Client: An exposed phenylalanine sits on a strand of my target, bacterial NADPH-dependent 7-cyano-7-deazaguanine reductase, and my 77-residue helical minibinder is modelled lying across it.

Target: MSERAKLDLFDNPHPERDYCITIKCPEFTSVCPRTGQPDFGEITIEYCPDKLCIELKSLKFYLQSYRNKGIFYEALTNDILNDLCNNSKPRWMKVTSRFKPRGGIITEVFAEYKADSPAQPVLRSSAKGESIQRRRKHPRRMVRRAGK

Starting binder: EPEFDLNNEESYRAVQRLFYKLGYDKFDDLWQRLKKKYGGKSYEEYEDYEESMEEQKKIRNLIYNDPEFREAIRKAQ

Structure prediction before any mutation:
């Protein structure tokens, strides 16, 4: 789908314990694909590490790589979840994004991953894999519909 | 005046301050007027995703350098 800054990881110092790491990223922005304008928001990442923890400086640059990216909130939240899970393979992870949408309505998008078993390979989300390169047609709604 | 780009931290913070000062609706009103000024199309008028993103990036850069937008930025300091 797109090139992003590479995440760095480090060994989980306490793999014998299920503990939760919460990372709040209040200076997130991306570009609205409909209007072309910047959207400002917050990303919250919660995860239980298995073998690897996410290094925070690399995460900062990874999230900053969205600043000029035209992407819907639903796509970016799931893309972040997938990228983080594919790299860190946590026991579980939750990603929440929160933006101010039009008319004062606050939109939150929540995405969650749970490993089937902590000792088993992570199941990938499907057709996306490495993201489809963008020489293709508009992958969402190929036809616009009233009411959607 | 320096060129605005969200990868530049001063530009990012300046646009962020404007966005929070105006709120979404007033920011969107300003954006839509300037987008029309520079010939921006609605999302649905493009044939594919990459085309729409490239054109919108060009329009966004024009908006960031528009005198009215730059004045709004200065007032939001």
């Amino acid at each position: 789908m797109s090139e992003r800054a590479k995440l760095d990881l480090f060994d989980n110092p306490h793999p014998e314990r299920d503990y939760c790491i919460t990372i709040k990223c209040p200076e997130f922005t991306s570009v609205c694909p409909r209007t072309g304008q910047p959207d400002f928001g917050e990303i919250t990442i919660e995860y239980c590490p298995d073998k690897l923890c996410i290094e925070l400086k690399s995460l900062k640059f990874y999230l900053q790589s969205y600043r000029n990216k035209g992407i819907f909130y639903e796509a970016l939240t799931n893309d972040i979840l997938n990228d983080l899970c594919n790299n860190s393979k946590p026991r579980w992870m939750k990603v929440t994004s929160r933006f101010k949408p039009r008319g004062g309505i606050i939109t939150e998008v929540f995405a969650e991953y749970k490993a089937d078993s902590p000792a088993q390979p992570v199941l990938r989300s499907s057709a996306k894999g490495e993201s489809i390169q963008r020489r293709r047609k508009h992958p969402r709604r190929m036809v616009r519909r009233a009411g959607k | 005046e320096p060129e605005f780009d969200l990868n530049n931290e001063e530009s990012y913070r300046a646009v962020q301050r404007l966005f929070y000062k105006l709120g979404y609706d007033k920011f969107d009103d300003l954006w839509q007027r300037l987008k029309k000024k520079y010939g921006g199309k609605s999302y649905e008028e493009y044939e594919d995703y990459e085309e729409s993103m490239e054109e919108q990036k060009k329009i966004r850069n024009l908006i960031y350098n528009d005198p009215e937008f730059r004045e709004a930025i200065r007032k939001a300091q």

What will your answers rest on?

Consultant: Every structure and binding verdict here is computed, with no measurement behind it. Each variant is compared with the parent, the best design up to that point.

Client: Binder Q16 in helix 1 rests on that phenylalanine, target F40, and Y24 in helix 2 lies against target P101 and R102. What's the verdict on Q16E/Y24D?

Consultant: Favourable: predicted binding improves greatly, and this becomes the parent. E16 stays on F40, while D24 keeps P101 and hydrogen-bonds to the backbone of target G103 and G104. A small carboxylate probably suits that glycine loop's exposed amides, though either mutation could contribute.

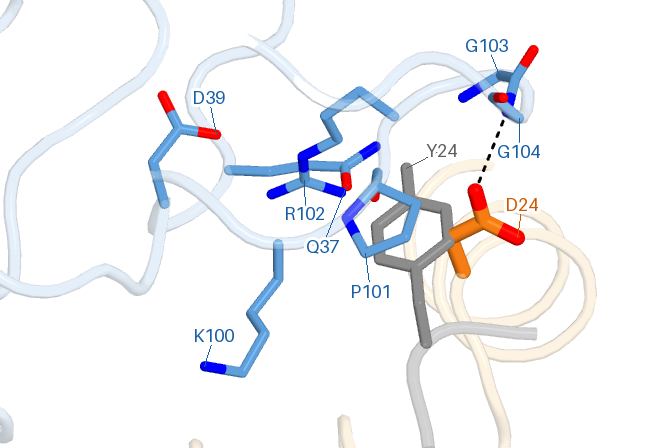
Y24D, old side chain gray and new orange, with target residues including P101, R102, G103 and G104 in blue. Throughout, dashed lines are the polar contacts of just the one model drawn; a bond that most other predictions lack is treated as absent in the text.

Client: In the binder's loop, E44 forms a salt bridge with target R34, and E45 has no lasting contact. Tell me if E44D/E45Q compromises binding.

Consultant: No, predicted binding is intact, and the parent stays. Neither new residue holds a contact. Aspartate seems too short for the bridge, which appears dispensable.

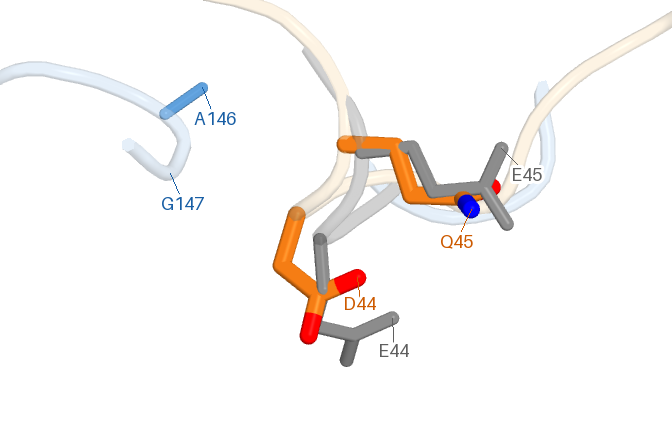
E44D/E45Q, with the old binder overlaid on the new pose, beside target A146 and G147.

Client: Binder Y12 leans on target R67. Binder R60 in helix 3 touches target V31 and hydrogen-bonds to N68 and the G36 backbone. Assess whether Y12F/R60K damages binding.

Consultant: It does; predicted binding suffers badly. No reliable pose emerges, so there are no new contacts to read. Losing the hydroxyl and the guanidinium may remove hydrogen bonds that position the binder.

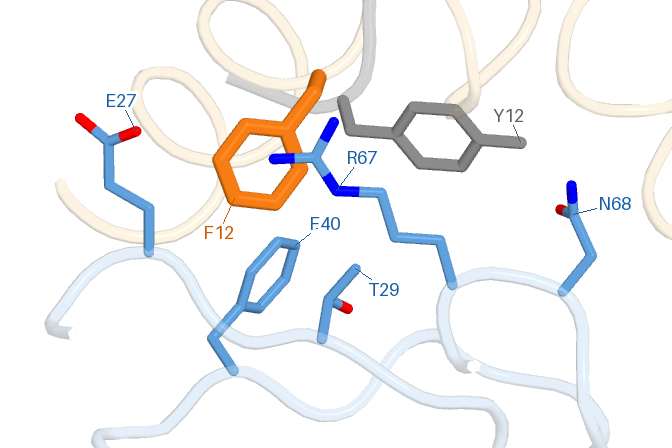
Y12F with target E27, T29, F40, R67 and N68.

Client: Binder N7 bonds to target R67 through its backbone, and binder Y43 contacts target P33, R34 and H138. For my report, what is the expected effect of N7E/Y43A?

Consultant: Essentially none is expected, so the parent stands. E7 keeps the backbone bond, which needs no particular side chain, and A43 touches only R34. The ring apparently adds little.

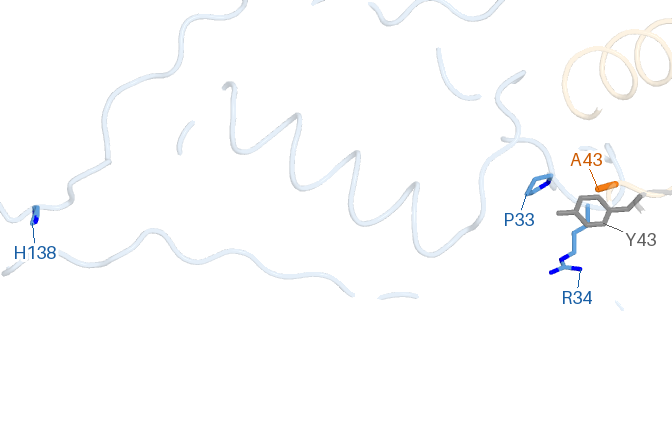
Y43A with target P33, R34 and H138.

Client: Binder Y12 rests on target R67, while loop residue D48 grazes target R135, R136 and H138. What's the verdict on Y12F/D48S?

Consultant: Unfavourable, with weaker predicted binding. F12 touches target T29 and R67, and S48 stays peripheral. Binder L6 and N7 lose their backbone bonds to R67, and binder R60 its bond to target N68. The hydroxyl may help seat this region, though D48S could share the blame. The steeper fall with Y12F/R60K suggests R60K carries its own cost.

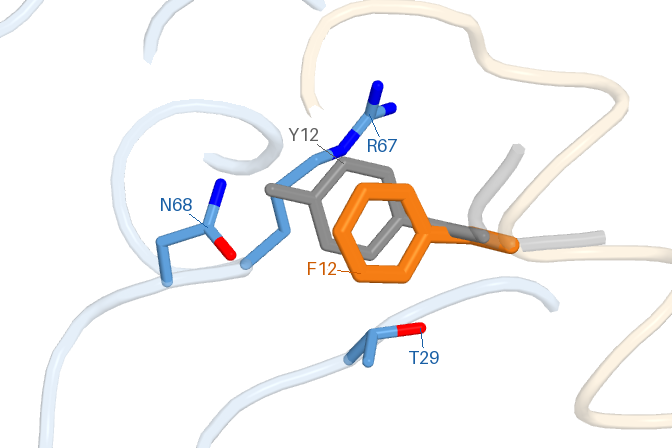
Y12F with target T29, R67 and N68.

Client: Binder W31 in helix 2 covers target G36, Q37 and P38, and binder Y12 meets target R67. Tell me if Y12V/W31S compromises binding.

Consultant: Yes, severely, by prediction. V12 still meets R67, but S31 reaches only Q37, the pose shifts and the backbone bonds to R67 disappear. Serine probably cannot replace a broad ring over that stretch, although valine may hurt too.

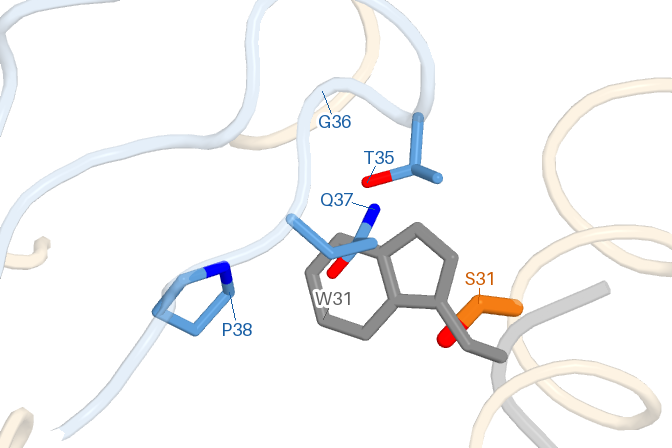
W31S with target T35, G36, Q37 and P38.

Client: Binder K57 in helix 3 has no persistent partner on the target. Assess whether K57E damages binding.

Consultant: It doesn't; predicted binding improves, and K57E joins the parent. E57 has no partner either. Target N68 gains contact with binder Y12 and loses its bond to binder R60, which hardly explains the gain. Longer-range attraction to the target's basic residues is one possibility.

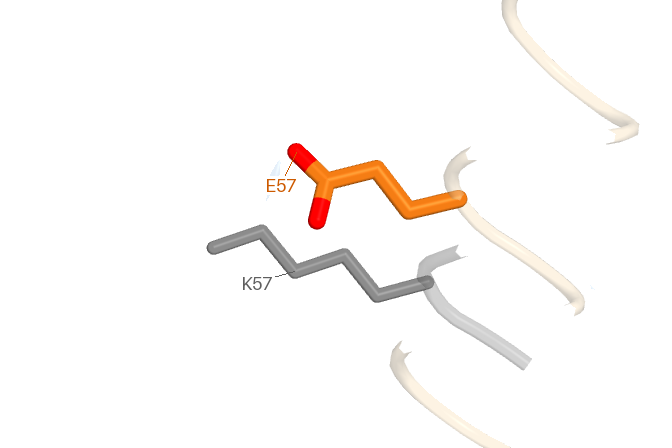
K57E, with no target residue close enough to draw.

Client: Binder F19 lies against target F40 and K100, and binder Y43 against target P33, R34 and M142. What effect should I expect from F19Y/Y43F?

Consultant: Binding is expected to stay about level, and the parent is kept. Both rings hold their main contacts. Y19 adds a hydrogen bond to the target's P101 backbone while binder D24 loses one to target G103, so the changes may cancel.

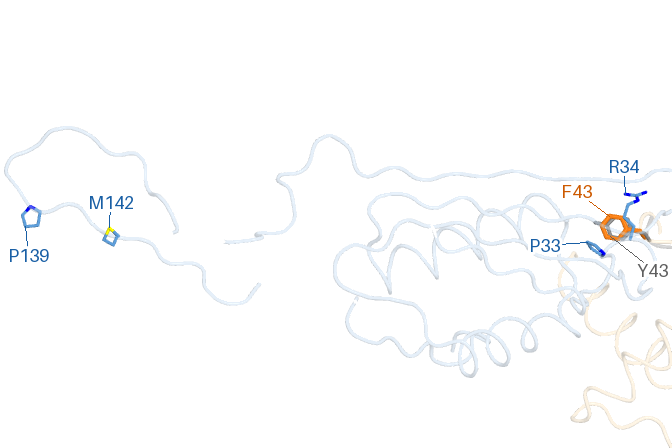
Y43F with target P33, R34, P139 and M142.

Client: Binder Y43 has those same contacts, and Y49 in helix 3 also touches target M142. What's the verdict on Y43P/Y49E?

Consultant: Unfavourable: modelled binding weakens. P43 touches only target R34, and E49 has no stable contact. Since alanine is tolerated at 43, the likelier causes are proline's backbone constraint or the loss of the Y49 ring.

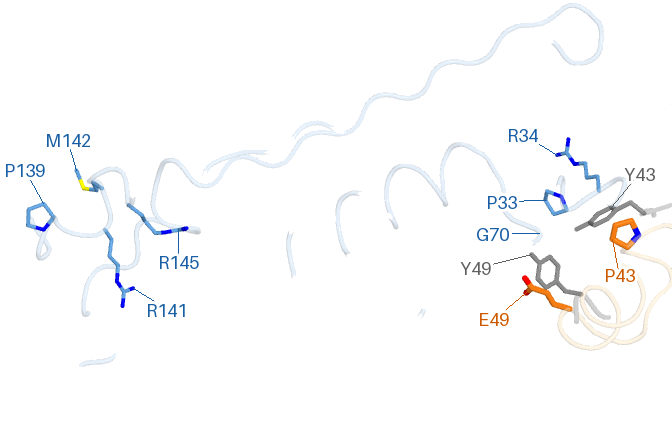
Y43P/Y49E with target residues including P33, R34, G70 and M142.

Client: Binder E9 sits near target E27, touches Q64 and forms a salt bridge with R67. Binder Y43 still lies on target P33 and R34. Tell me if E9L/Y43W compromises binding.

Consultant: Yes, predicted binding falls sharply. L9 touches Q64 and R67 without the charge pairing, and W43 keeps P33 and R34. The lost bridge is a plausible cause, but tryptophan's bulk cannot be excluded.

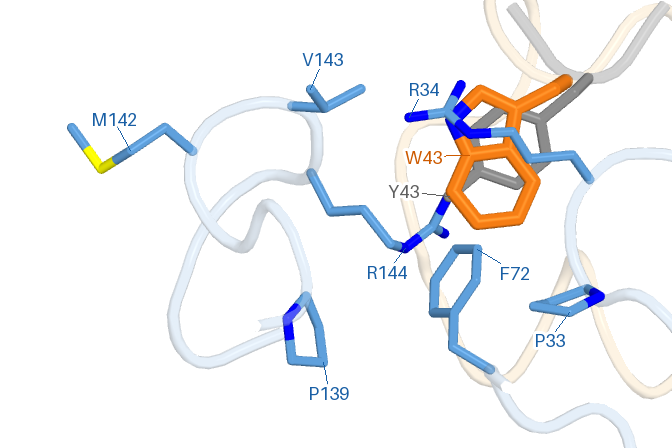
Y43W with target residues including P33, R34 and V143.

Client: In binder helix 3, E50 has no regular contact and Y64 only brushes target P38. Assess whether E50D/Y64K damages binding.

Consultant: It does; computed binding suffers greatly. Neither new residue engages the target, and binder L6 and N7 lose their bonds to target R67. The local contacts don't explain so large a loss; helix 3 may be less well supported.

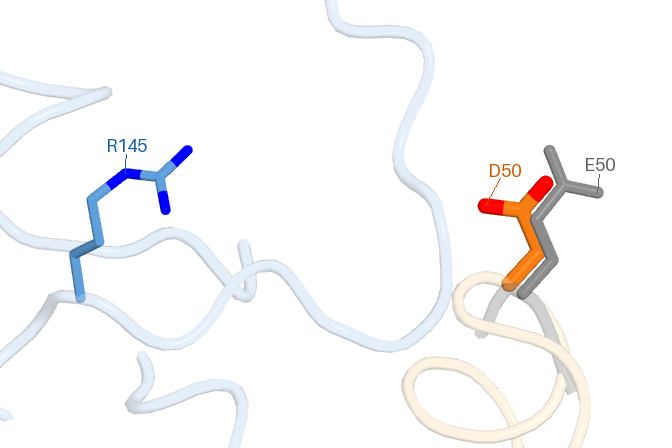
E50D with target R145.

Client: Binder R13 lies against target E27 and hydrogen-bonds to T29, while binder R60 holds target V31 and the G36 backbone. Briefly, what is the expected effect of R13E/R60H?

Consultant: It is expected to diminish binding greatly, leaving no trustworthy pose. Glutamate may be repelled by E27, and histidine probably lacks the reach for G36.

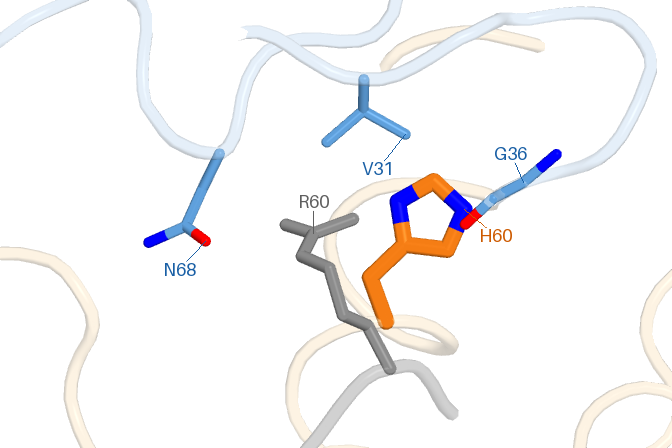
R60H with target V31, G36 and N68.

Client: Binder D28 hydrogen-bonds to target Q37, and binder Q56 to the backbone of target P33 and G36. What's the verdict on D28N/Q56S?

Consultant: Unfavourable, with much weaker predicted binding. N28 keeps its bond, but S56 loses both and scarcely reaches G36. That points to serine being too short, though the pair doesn't isolate it.

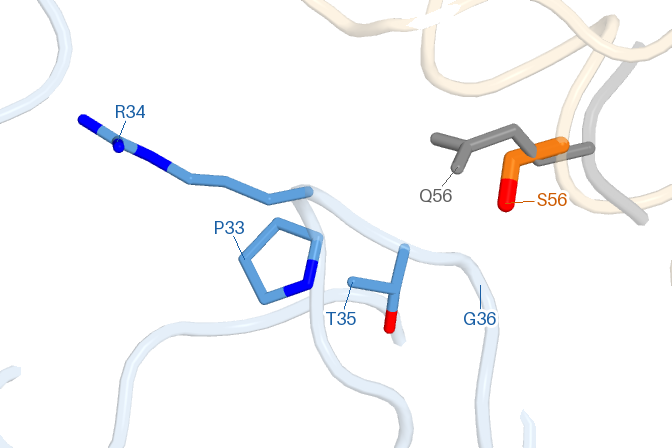
Q56S with target P33, R34, T35 and G36.

Client: Binder F27 presses on target P38, and loop residue E47 skims target R141. Tell me if F27L/E47A compromises binding.

Consultant: Yes, predicted binding is compromised. L27 leaves P38 and only grazes target Q37, while A47 has no lasting contact. Aromatic rings stack well on proline, so that loss is the likelier cause.

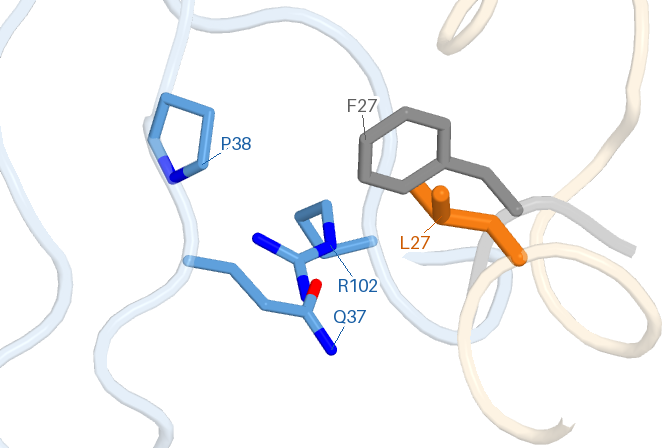
F27L with target Q37, P38 and R102.

Client: Binder S42 in the loop has no stable contact, and M53 in helix 3 rests on target P33. Assess whether S42L/M53Q damages binding.

Consultant: It doesn't; predicted binding improves, and both mutations enter the parent. Q53 stays against P33 and adds a hydrogen bond to its backbone, while L42 remains unengaged. An amide of about methionine's length plausibly satisfies an exposed carbonyl, though L42 may help indirectly.

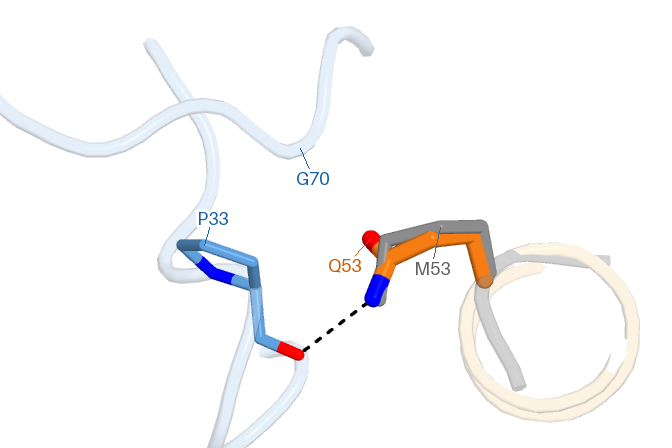
M53Q with target P33 and G70.

Client: Binder K35 in helix 2 makes only glancing contact with target R34 and T35. What is the expected effect of K35L?

Consultant: It is expected to diminish binding greatly. L35 just brushes T35. Despite some gains elsewhere, binder F19 and D24 lose target R102, and binder Y43 loses target P33. Lysine bonds to the R34 and T35 backbone in the starting model, so a polar tip may matter, but the parent's contacts don't explain the drop.

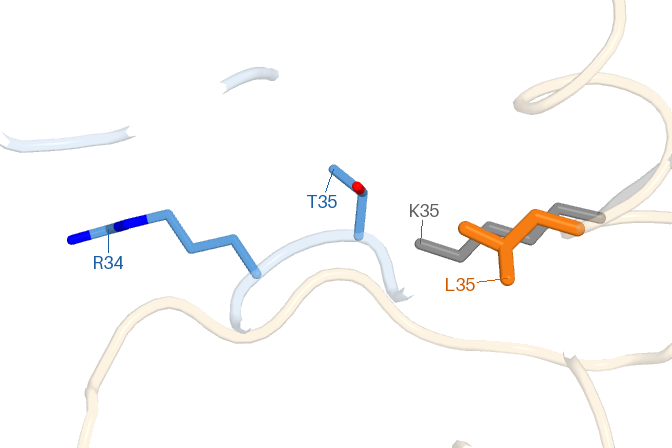
K35L with target R34 and T35.

Client: Binder E16 lies on target F40. What's the verdict on E16R?

Consultant: Strongly unfavourable for predicted binding. R16 keeps F40 and even bonds to the target's P26 backbone, but binder Y12 swaps target N68 for E27 and T29. Arginine may draw helix 1 into a poorer arrangement.

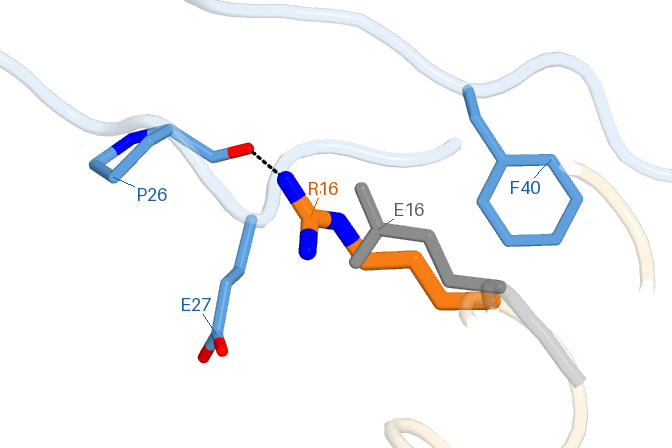
E16R, with the old binder overlaid on the new pose, beside target P26, E27 and F40.

Client: Binder R13 touches target E27 and hydrogen-bonds to target T29. Tell me if R13M compromises binding.

Consultant: Yes, a large loss is predicted. M13 holds no contact, and binder Y12 loses target N68. Methionine offers length without charge or hydrogen-bond donors, so this polar patch appears to need arginine's head group.

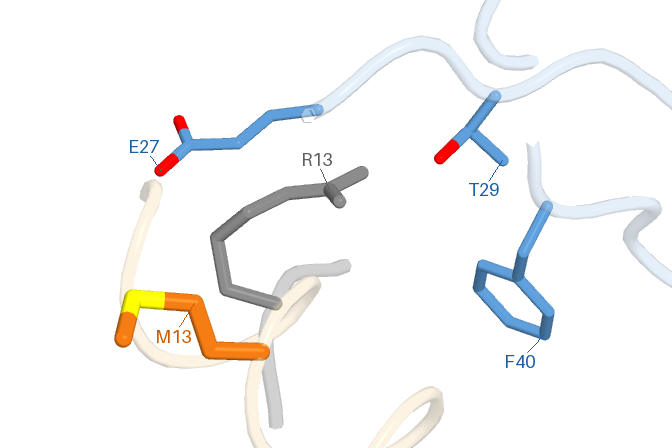
R13M with target E27, T29 and F40.

Client: Back at binder E16, on target F40, assess whether E16L damages binding.

Consultant: It does; modelled binding suffers heavily. L16 still touches F40, but the pose shifts and binder Y12 trades target N68 for E27 and T29, as with arginine. Covering F40 seems insufficient; glutamate may help orient the helix.

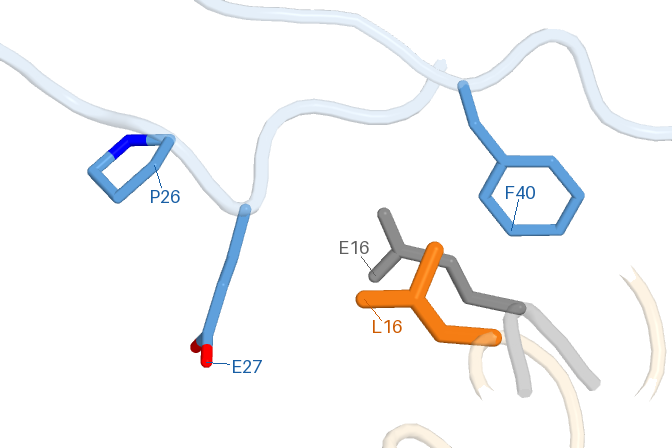
E16L with target P26, E27 and F40.

Client: Which design comes out best?

Consultant: The one carrying Q16E/Y24D/S42L/M53Q/K57E, predicted to bind far better than the start, with a confidently modelled interface.

Its sequence: EPEFDLNNEESYRAVERLFYKLGDDKFDDLWQRLKKKYGGKLYEEYEDYEESQEEQEKIRNLIYNDPEFREAIRKAQ

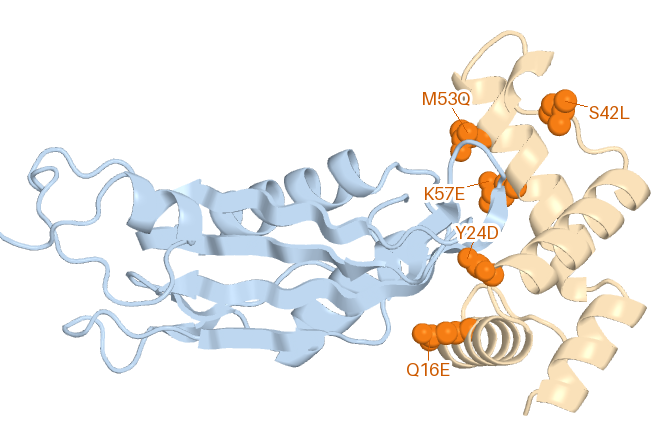
The final complex, target pale blue and binder pale orange, with side chains that differ from the start as orange spheres.

Client: So what does this target want from a binder?

Consultant: On helix 1, the predictions favour arginine at 13 against target E27 and T29, and glutamate at 16 on target F40, flanked by binder V15 and F19. Single mutations support both choices, as they do lysine at 35 and glutamate at 57, despite those two making little or no contact.

The remaining evidence comes from paired mutations and is less certain. It favours polar side chains that reach the target's exposed backbone: aspartate at 24 for G103 and G104, glutamines at 53 and 56 for P33, and arginine at 60 for G36. It also favours the binder's F27 and W31 rings over target G36 to P38, its E9 paired with target R67, and its Y12 beside target R67 and N68.

Binder positions 7, 44 and 45 look tolerant of the changes tried, and 43 accepts alanine or phenylalanine. The predictions argue against shrinking the helix 2 aromatics, shortening the side chains at 56 and 60, putting arginine at 16, or replacing the charges at 13, 16 and 35 with hydrophobic side chains.